# Fitting a nanobody to a charged, polar site

A surface of arginine, threonine, serine and aspartate is comfortable in water, and a binder has to compensate for the water it displaces. Should it pair the charges, offer hydrogen bonds, or cover the carbon-rich parts of those side chains? That is the problem posed by this site on a bacterial stress-response A/B barrel domain-containing protein.

The target sequence is: MTIRHIVFWKLSAVTPRKKAVDAAGVASRLEALVGVVPEIRALTVGPDVAGDENWDMALIVDVDDLDALARYQAHPDHRAAGAFIRTVVTDRLAVDLAV

The starting nanobody (VHH) is: EVQLVESGGGLVQPGGSLRLSCVGSGRTDDIYGMGWYRQAPGQEPEFLARIYLNGLTKYADSVKGRFTISRDLAKSTVYLQMDYLKPEDTAVYYCNARADIGPYDAWGQGTQVTVSS

All structures and binding outcomes here are computed predictions, and none comes from an experiment. Residues are numbered sequentially along each chain, without an antibody scheme. Mutations are always in the binder, whose binding loops are CDR1, CDR2 and CDR3. Each round is compared with the parent sequence, the best design so far, and its mutations are kept only if the predicted effect is positive.

## Round 1: D30R, Y32F and I101L

In CDR1, D30 forms a salt bridge with target R79, while Y32 lies against target R86, V89, T90 and R92 and hydrogen-bonds to the R92 backbone. In CDR3, I101 grazes target Q73 and R79. What comes of reversing the charge, removing the hydroxyl and swapping isoleucine for leucine?

The predicted effect is positive, and all three mutations enter the parent sequence. F32 keeps the ring's packing and adds target D91, R30 sits near the like-charged target R86, and L101 brushes target R92. The salt bridge at position 30 goes, as do the hydrogen bonds from Y32 and binder D100 to R92. Better ring packing may outweigh these losses, though no mutation is tested alone.

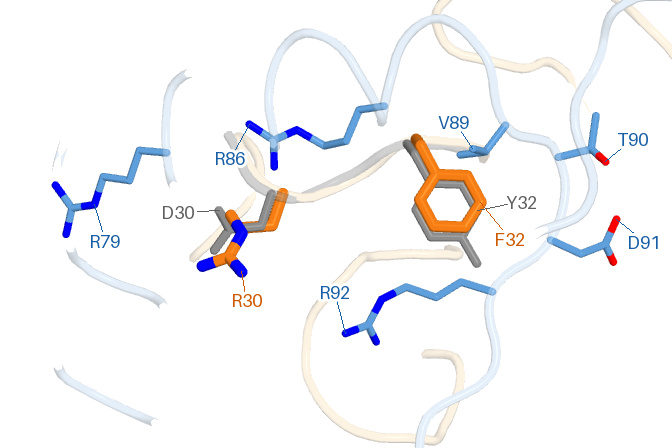
Y32F and D30R, with old side chains in gray, new ones in orange, and target R79, R86 and V89 to R92 in blue. These views use one predicted model apiece and draw its polar contacts as dashes; the text counts only contacts that most of the models share.

## Round 2: F32L, L53S and D100N

Binder F32 covers target R86 and V89 to R92, and L53 in CDR2 rests on target R86 and T87. Binder D100 lies against target R86 and R92, forming a salt bridge with R86. Can smaller or neutral side chains do these jobs?

The predicted effect is strongly negative, and the binder has no reliable placement. Losing packing and a charge pair together is a plausible cause.

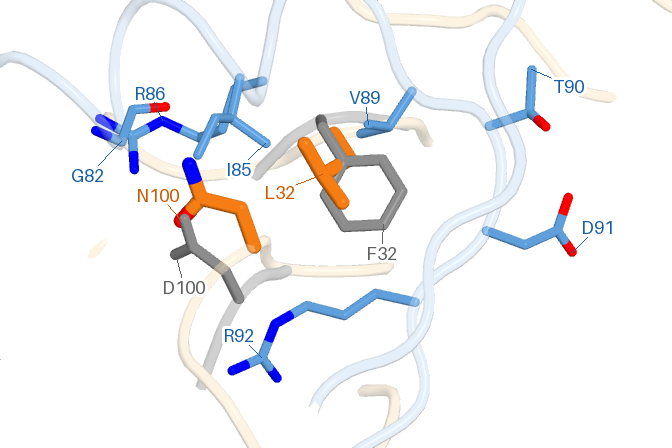
F32L and D100N overlaid on the parent's pose, near target R86, T90 and R92.

## Round 3: R98K and G102P

In CDR3, R98 forms a salt bridge with target D91 and a hydrogen bond to the target T90 backbone, while G102 grazes target R92. How do lysine and proline fare?

Together they have a positive predicted effect, and both are carried forward. K98 only skims T90 and D91, and P102 makes no consistent contact, so the contacts do not explain the gain. Proline might steady the loop in a useful shape.

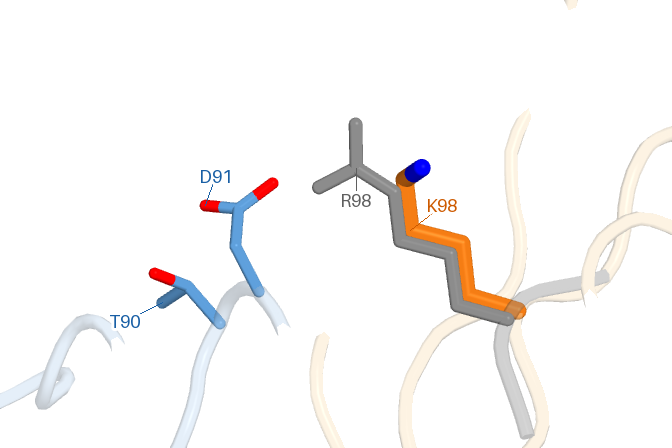
R98K beside target T90 and D91.

## Round 4: L53T and Y104F

Binder L53 leans on target R86 and T87, and Y104 in CDR3 just reaches target R92. What if the first becomes more polar and the second less so?

The predicted effect is negative. T53 keeps T87 but loses R86, while F104 still brushes R92. Threonine may be too short to replace leucine, although the missing tyrosine hydroxyl could also matter.

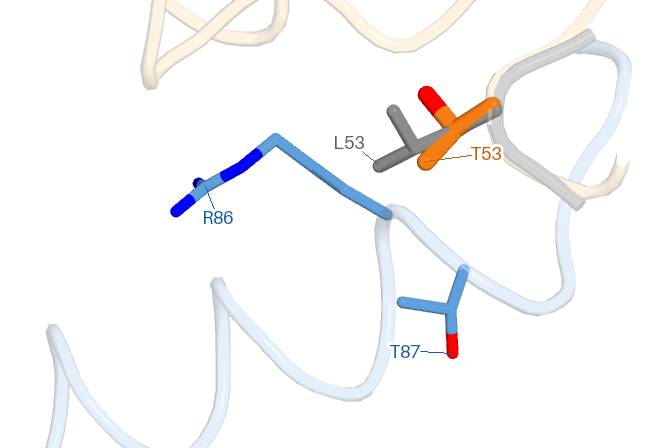
L53T with target R86 and T87.

## Round 5: R30E, I31D and D100Q

Binder R30 and I31 sit near target R86, which pairs with binder D100. Does it pay to add two acids to CDR1 while removing one from CDR3?

This trade has a strongly negative predicted effect, leaving no trustworthy pose. The location of an acid may matter more than overall charge.

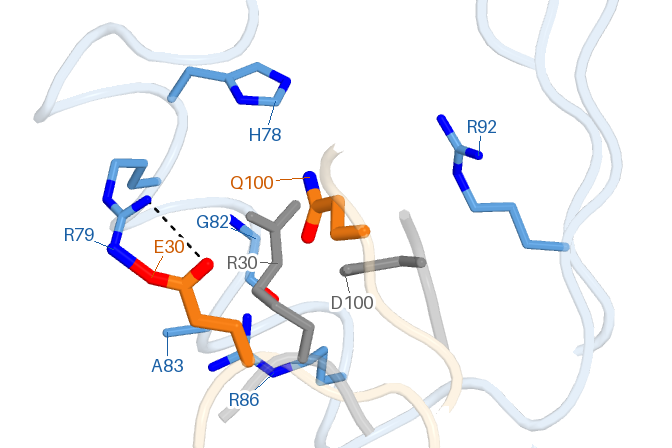
D100Q and R30E near target R79, R86 and R92.

## Round 6: D29W and N54D

Binder D29 makes a backbone hydrogen bond to target R86, and N54 in CDR2 hydrogen-bonds to target S12. Is there room for a large ring and a relocated acid?

The binder cannot be placed with confidence, and the predicted effect is strongly negative. Tryptophan may crowd CDR1, or aspartate may fail because its side chain cannot donate a hydrogen bond as asparagine's does.

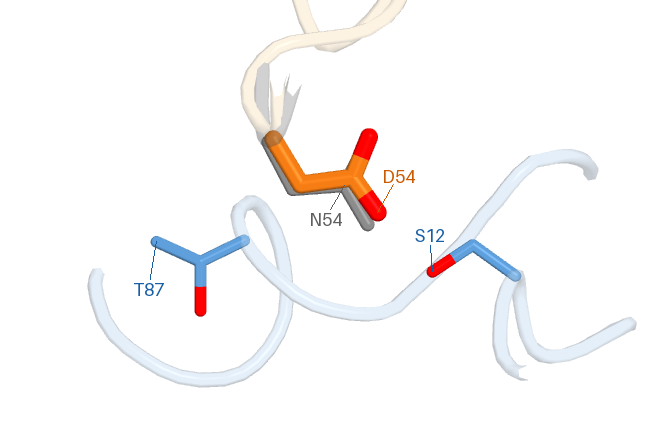
N54D superimposed on the parent's pose, with target S12 and T87.

## Round 7: F32Y, Y52R and K58R

Binder F32 spans target R86 and V89 to R92. In CDR2, Y52 presses on target T90, which K58 lightly touches. What follows from restoring the hydroxyl and adding two arginines?

A large negative effect is predicted, with no dependable pose. The starting design accommodates Y32, which casts some suspicion on the new arginines, particularly the one replacing a ring.

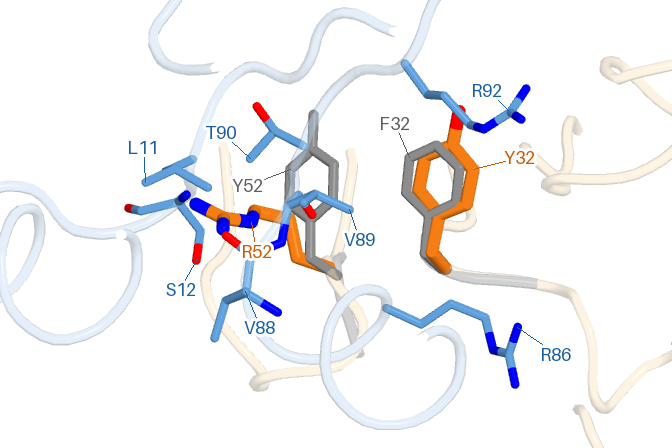
F32Y and Y52R laid over the parent's pose, near target S12, R86, T90 and R92.

## Round 8: Y52M and L56V

In CDR2, Y52 rests on target T90 and L56 on target S12. Will other hydrophobic side chains serve?

The predicted effect is strongly negative. M52 still meets T90, now joined by binder R50, but V56 has no lasting contact. Hydrophobicity alone seems insufficient: leucine's reach, tyrosine's flat face, or both may be needed.

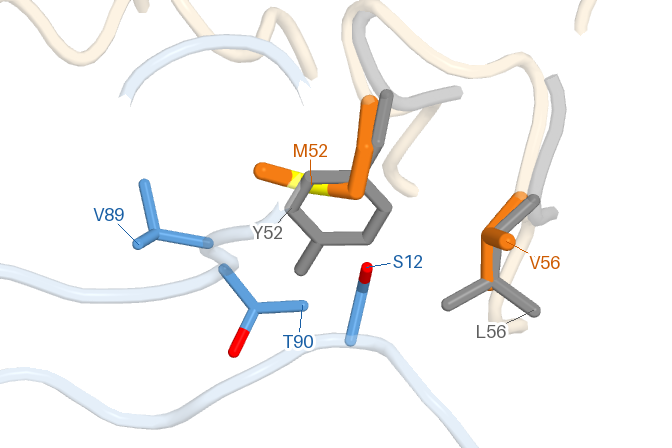
Y52M and L56V with target S12, V89 and T90.

## Round 9: I31L and D100N

Binder I31 grazes target R86, while D100 pairs with that arginine and also lies against target R92. How much do an isomer swap and an acid-to-amide change matter?

They matter greatly, and the predicted effect is negative. N100 still touches R86 and hydrogen-bonds to target G82 and R92, and L31 gains a backbone hydrogen bond to R86. Binder L101 and Y104 engage target Q73 and R92 respectively, and binder R30 is no longer close to R86. The salt bridge is gone, however, and its loss may outweigh all these apparent gains.

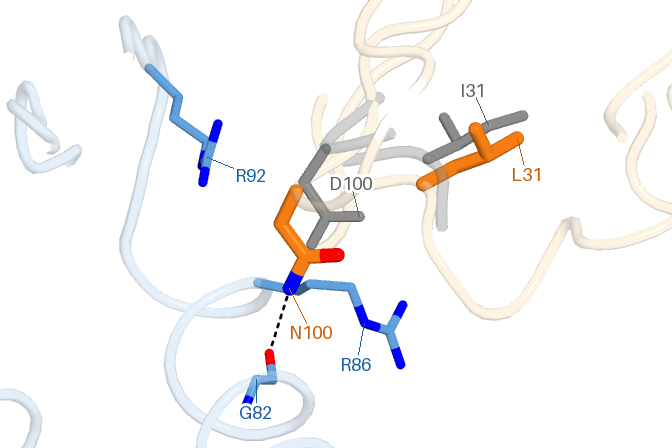
D100N and I31L beside target G82, R86 and R92.

## Round 10: N54K and L56G

Binder N54 and L56 both meet target S12, one by hydrogen bonding and the other by packing. What happens with lysine and glycine in their places?

The pair has a strongly negative predicted effect and yields no convincing pose. Both contacts with S12 are probably disrupted, and glycine may also loosen CDR2.

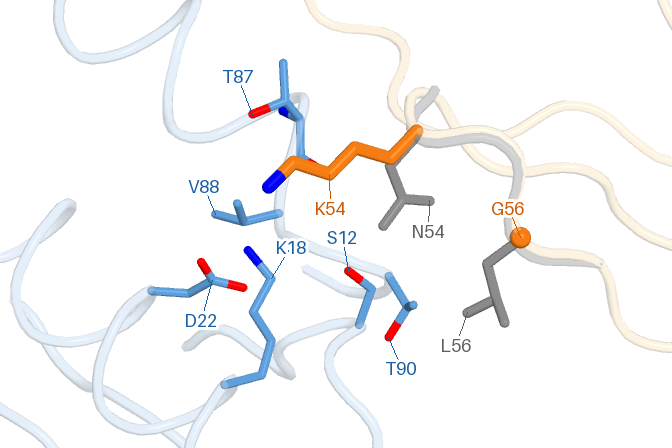
N54K and L56G overlaid on the parent's pose, near target S12, K18, D22 and T87.

## Round 11: Y52V, N54P and Y104F

Binder Y52 covers target T90, N54 bonds to target S12, and Y104 skims target R92. Does a less polar set suit them?

The predicted effect is strongly negative, and the binding geometry is uncertain. Valine has less reach than tyrosine, and proline lacks the side-chain amide and restricts the backbone, so CDR2 may no longer fit.

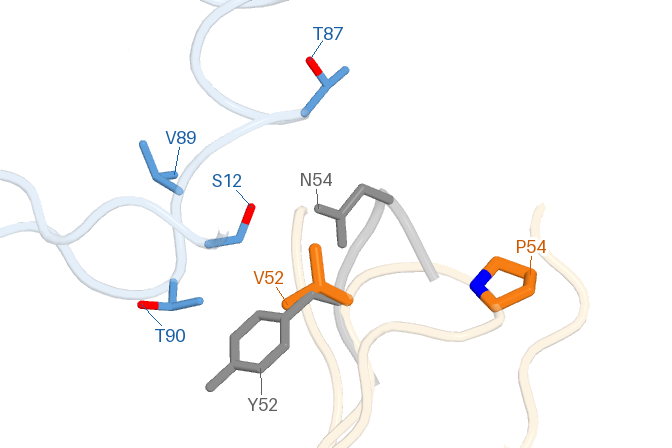
Y52V and N54P placed on the parent's pose, with target S12, T87, V89 and T90.

## Round 12: F32W and L53I

Binder F32 sits on target R86 and V89 to R92, and L53 on target R86 and T87. Could a larger ring and a shifted branch fill the space better?

The effect is predicted to be strongly negative. Both residues keep their partners, while binder D29 gains a salt bridge with target R79, and binder R30 approaches that same arginine and bonds to the target Q73 backbone. These contacts offer no clear explanation, though touching the same residues need not mean fitting them equally well.

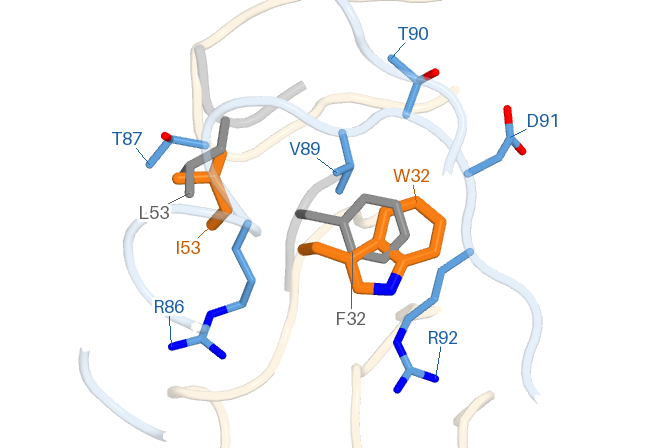
F32W and L53I against target R86, T87 and V89 to R92.

## Round 13: F32M, L53T and N54Q

Binder F32 and L53 share target R86, and N54 bonds to target S12. Can flexible methionine, short threonine and a longer amide stand in?

No reliable pose emerges, and the predicted effect is strongly negative. Round 4 includes L53T and suffers less, which suggests an added cost from losing the ring or lengthening the amide.

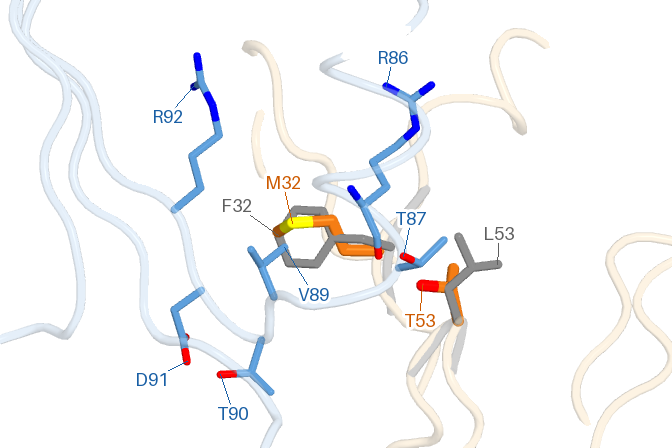
F32M and L53T superimposed on the parent's pose, with target R86, T87 and V89 to R92.

## Round 14: D29N, F32I and Y104F

Binder D29 bonds through its backbone to target R86, F32 covers R86 and target V89 to R92, and Y104 brushes R92. What if they lose a charge, a ring and a hydroxyl, respectively?

The prediction is a large negative effect, without a credible pose. Isoleucine may be a poor substitute for a flat ring, consistent with the leucine and methionine variants, although each carries other mutations.

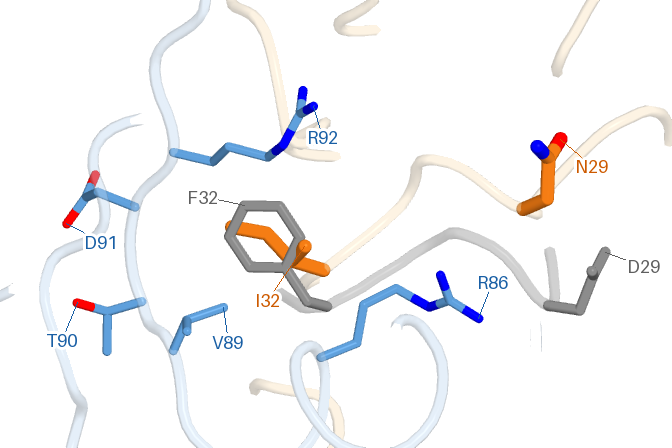
F32I and D29N near target R86 and V89 to R92.

## Round 15: R30K, Y52L and N54S

Binder R30 lies near target R86, Y52 meets target T90, and N54 bonds to target S12. Is it enough to keep them positive, hydrophobic and polar?

The predicted effect is strongly negative, with the binder's position unresolved. All three side chains shrink, so the CDR2 pair may fall short of their partners.

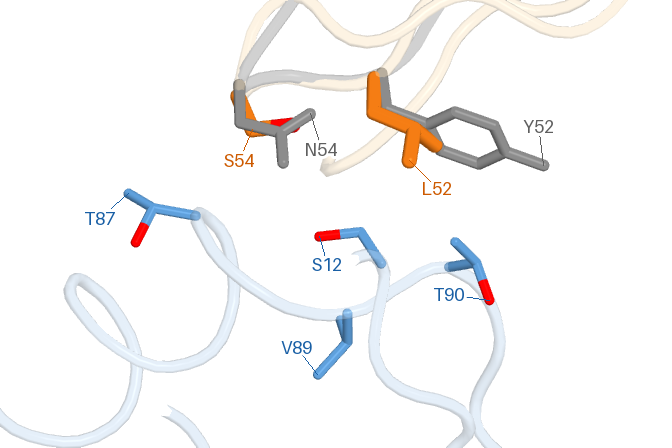
Y52L and N54S with target S12, T87, V89 and T90.

## Round 16: Y52L, K58R and D100G

Binder Y52 and, faintly, K58 touch target T90, while D100 contacts target R86 and R92. How do leucine, arginine and glycine compare?

Their predicted effect is strongly negative, and no pose can be trusted. Glycine cannot form the salt bridge and leucine lacks the ring, so either could be responsible.

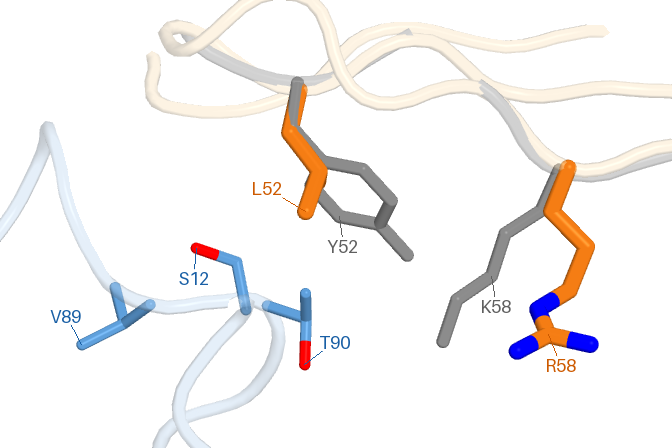
K58R and Y52L laid over the parent's pose, near target S12, V89 and T90.

## Round 17: R30D, I31V and Y104K

Binder R30 faces the like charge of target R86, I31 grazes that residue, and Y104 skims target R92. Does restoring the acid help, alongside valine and lysine?

The predicted effect is negative. D30 does form a salt bridge with R86, and V31 keeps its light touch. Binder D100 regains its backbone bond to R92 and binder L101 settles on target Q73, but K104 has no stable contact. Lysine may be unwelcome near R92, though the cost cannot be assigned to one mutation.

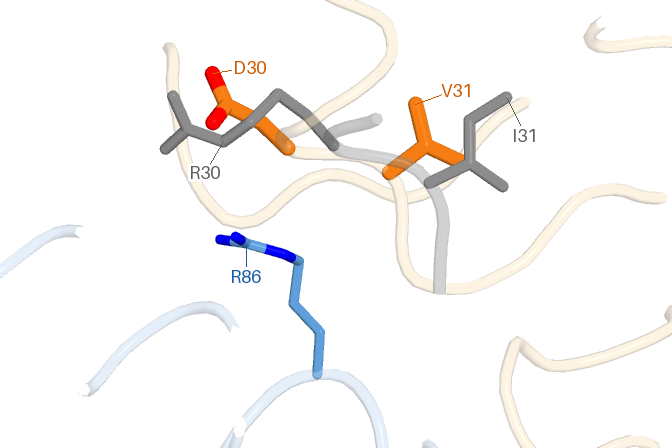
R30D and I31V beside target R86.

## What this target asks of a binder

The best design comes from round 3 and carries D30R, Y32F, R98K, I101L and G102P. It is predicted to improve on the start, with moderate confidence in the modelled interface.

Its sequence is: EVQLVESGGGLVQPGGSLRLSCVGSGRTDRIFGMGWYRQAPGQEPEFLARIYLNGLTKYADSVKGRFTISRDLAKSTVYLQMDYLKPEDTAVYYCNAKADLPPYDAWGQGTQVTVSS

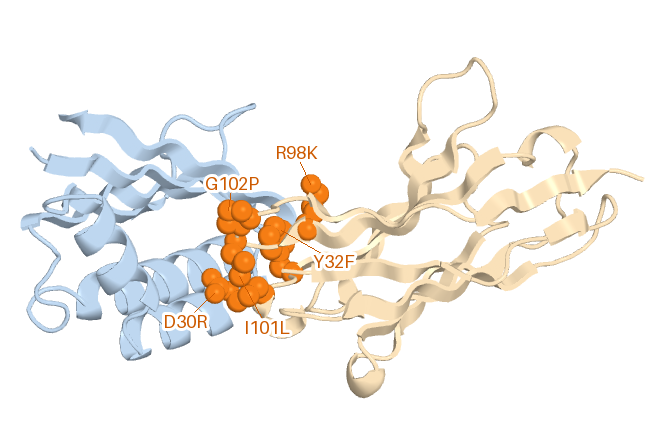
The whole final complex, with the target pale blue, the binder pale orange, and side chains that differ from the start as orange spheres.

The predictions favor phenylalanine at binder position 32, spread over target R86 and V89 to R92, and aspartate at 100, paired with target R86. Binder D29 adds a backbone hydrogen bond to the same arginine. In CDR2 they favor tyrosine at 52 against target T90, leucine at 53 against target R86 and T87, and asparagine at 54 with leucine at 56 around target S12. Because mutations come in groups, each preference is an inference.

The predictions argue against neutralizing D100, replacing F32 with an aliphatic chain or a bulkier ring, and shortening or charging those CDR2 residues. An extra salt bridge or hydrogen bond does not guarantee improvement. Polar as it is, this site appears to favor closely fitted rings and leucines, supported by a few well-placed polar groups.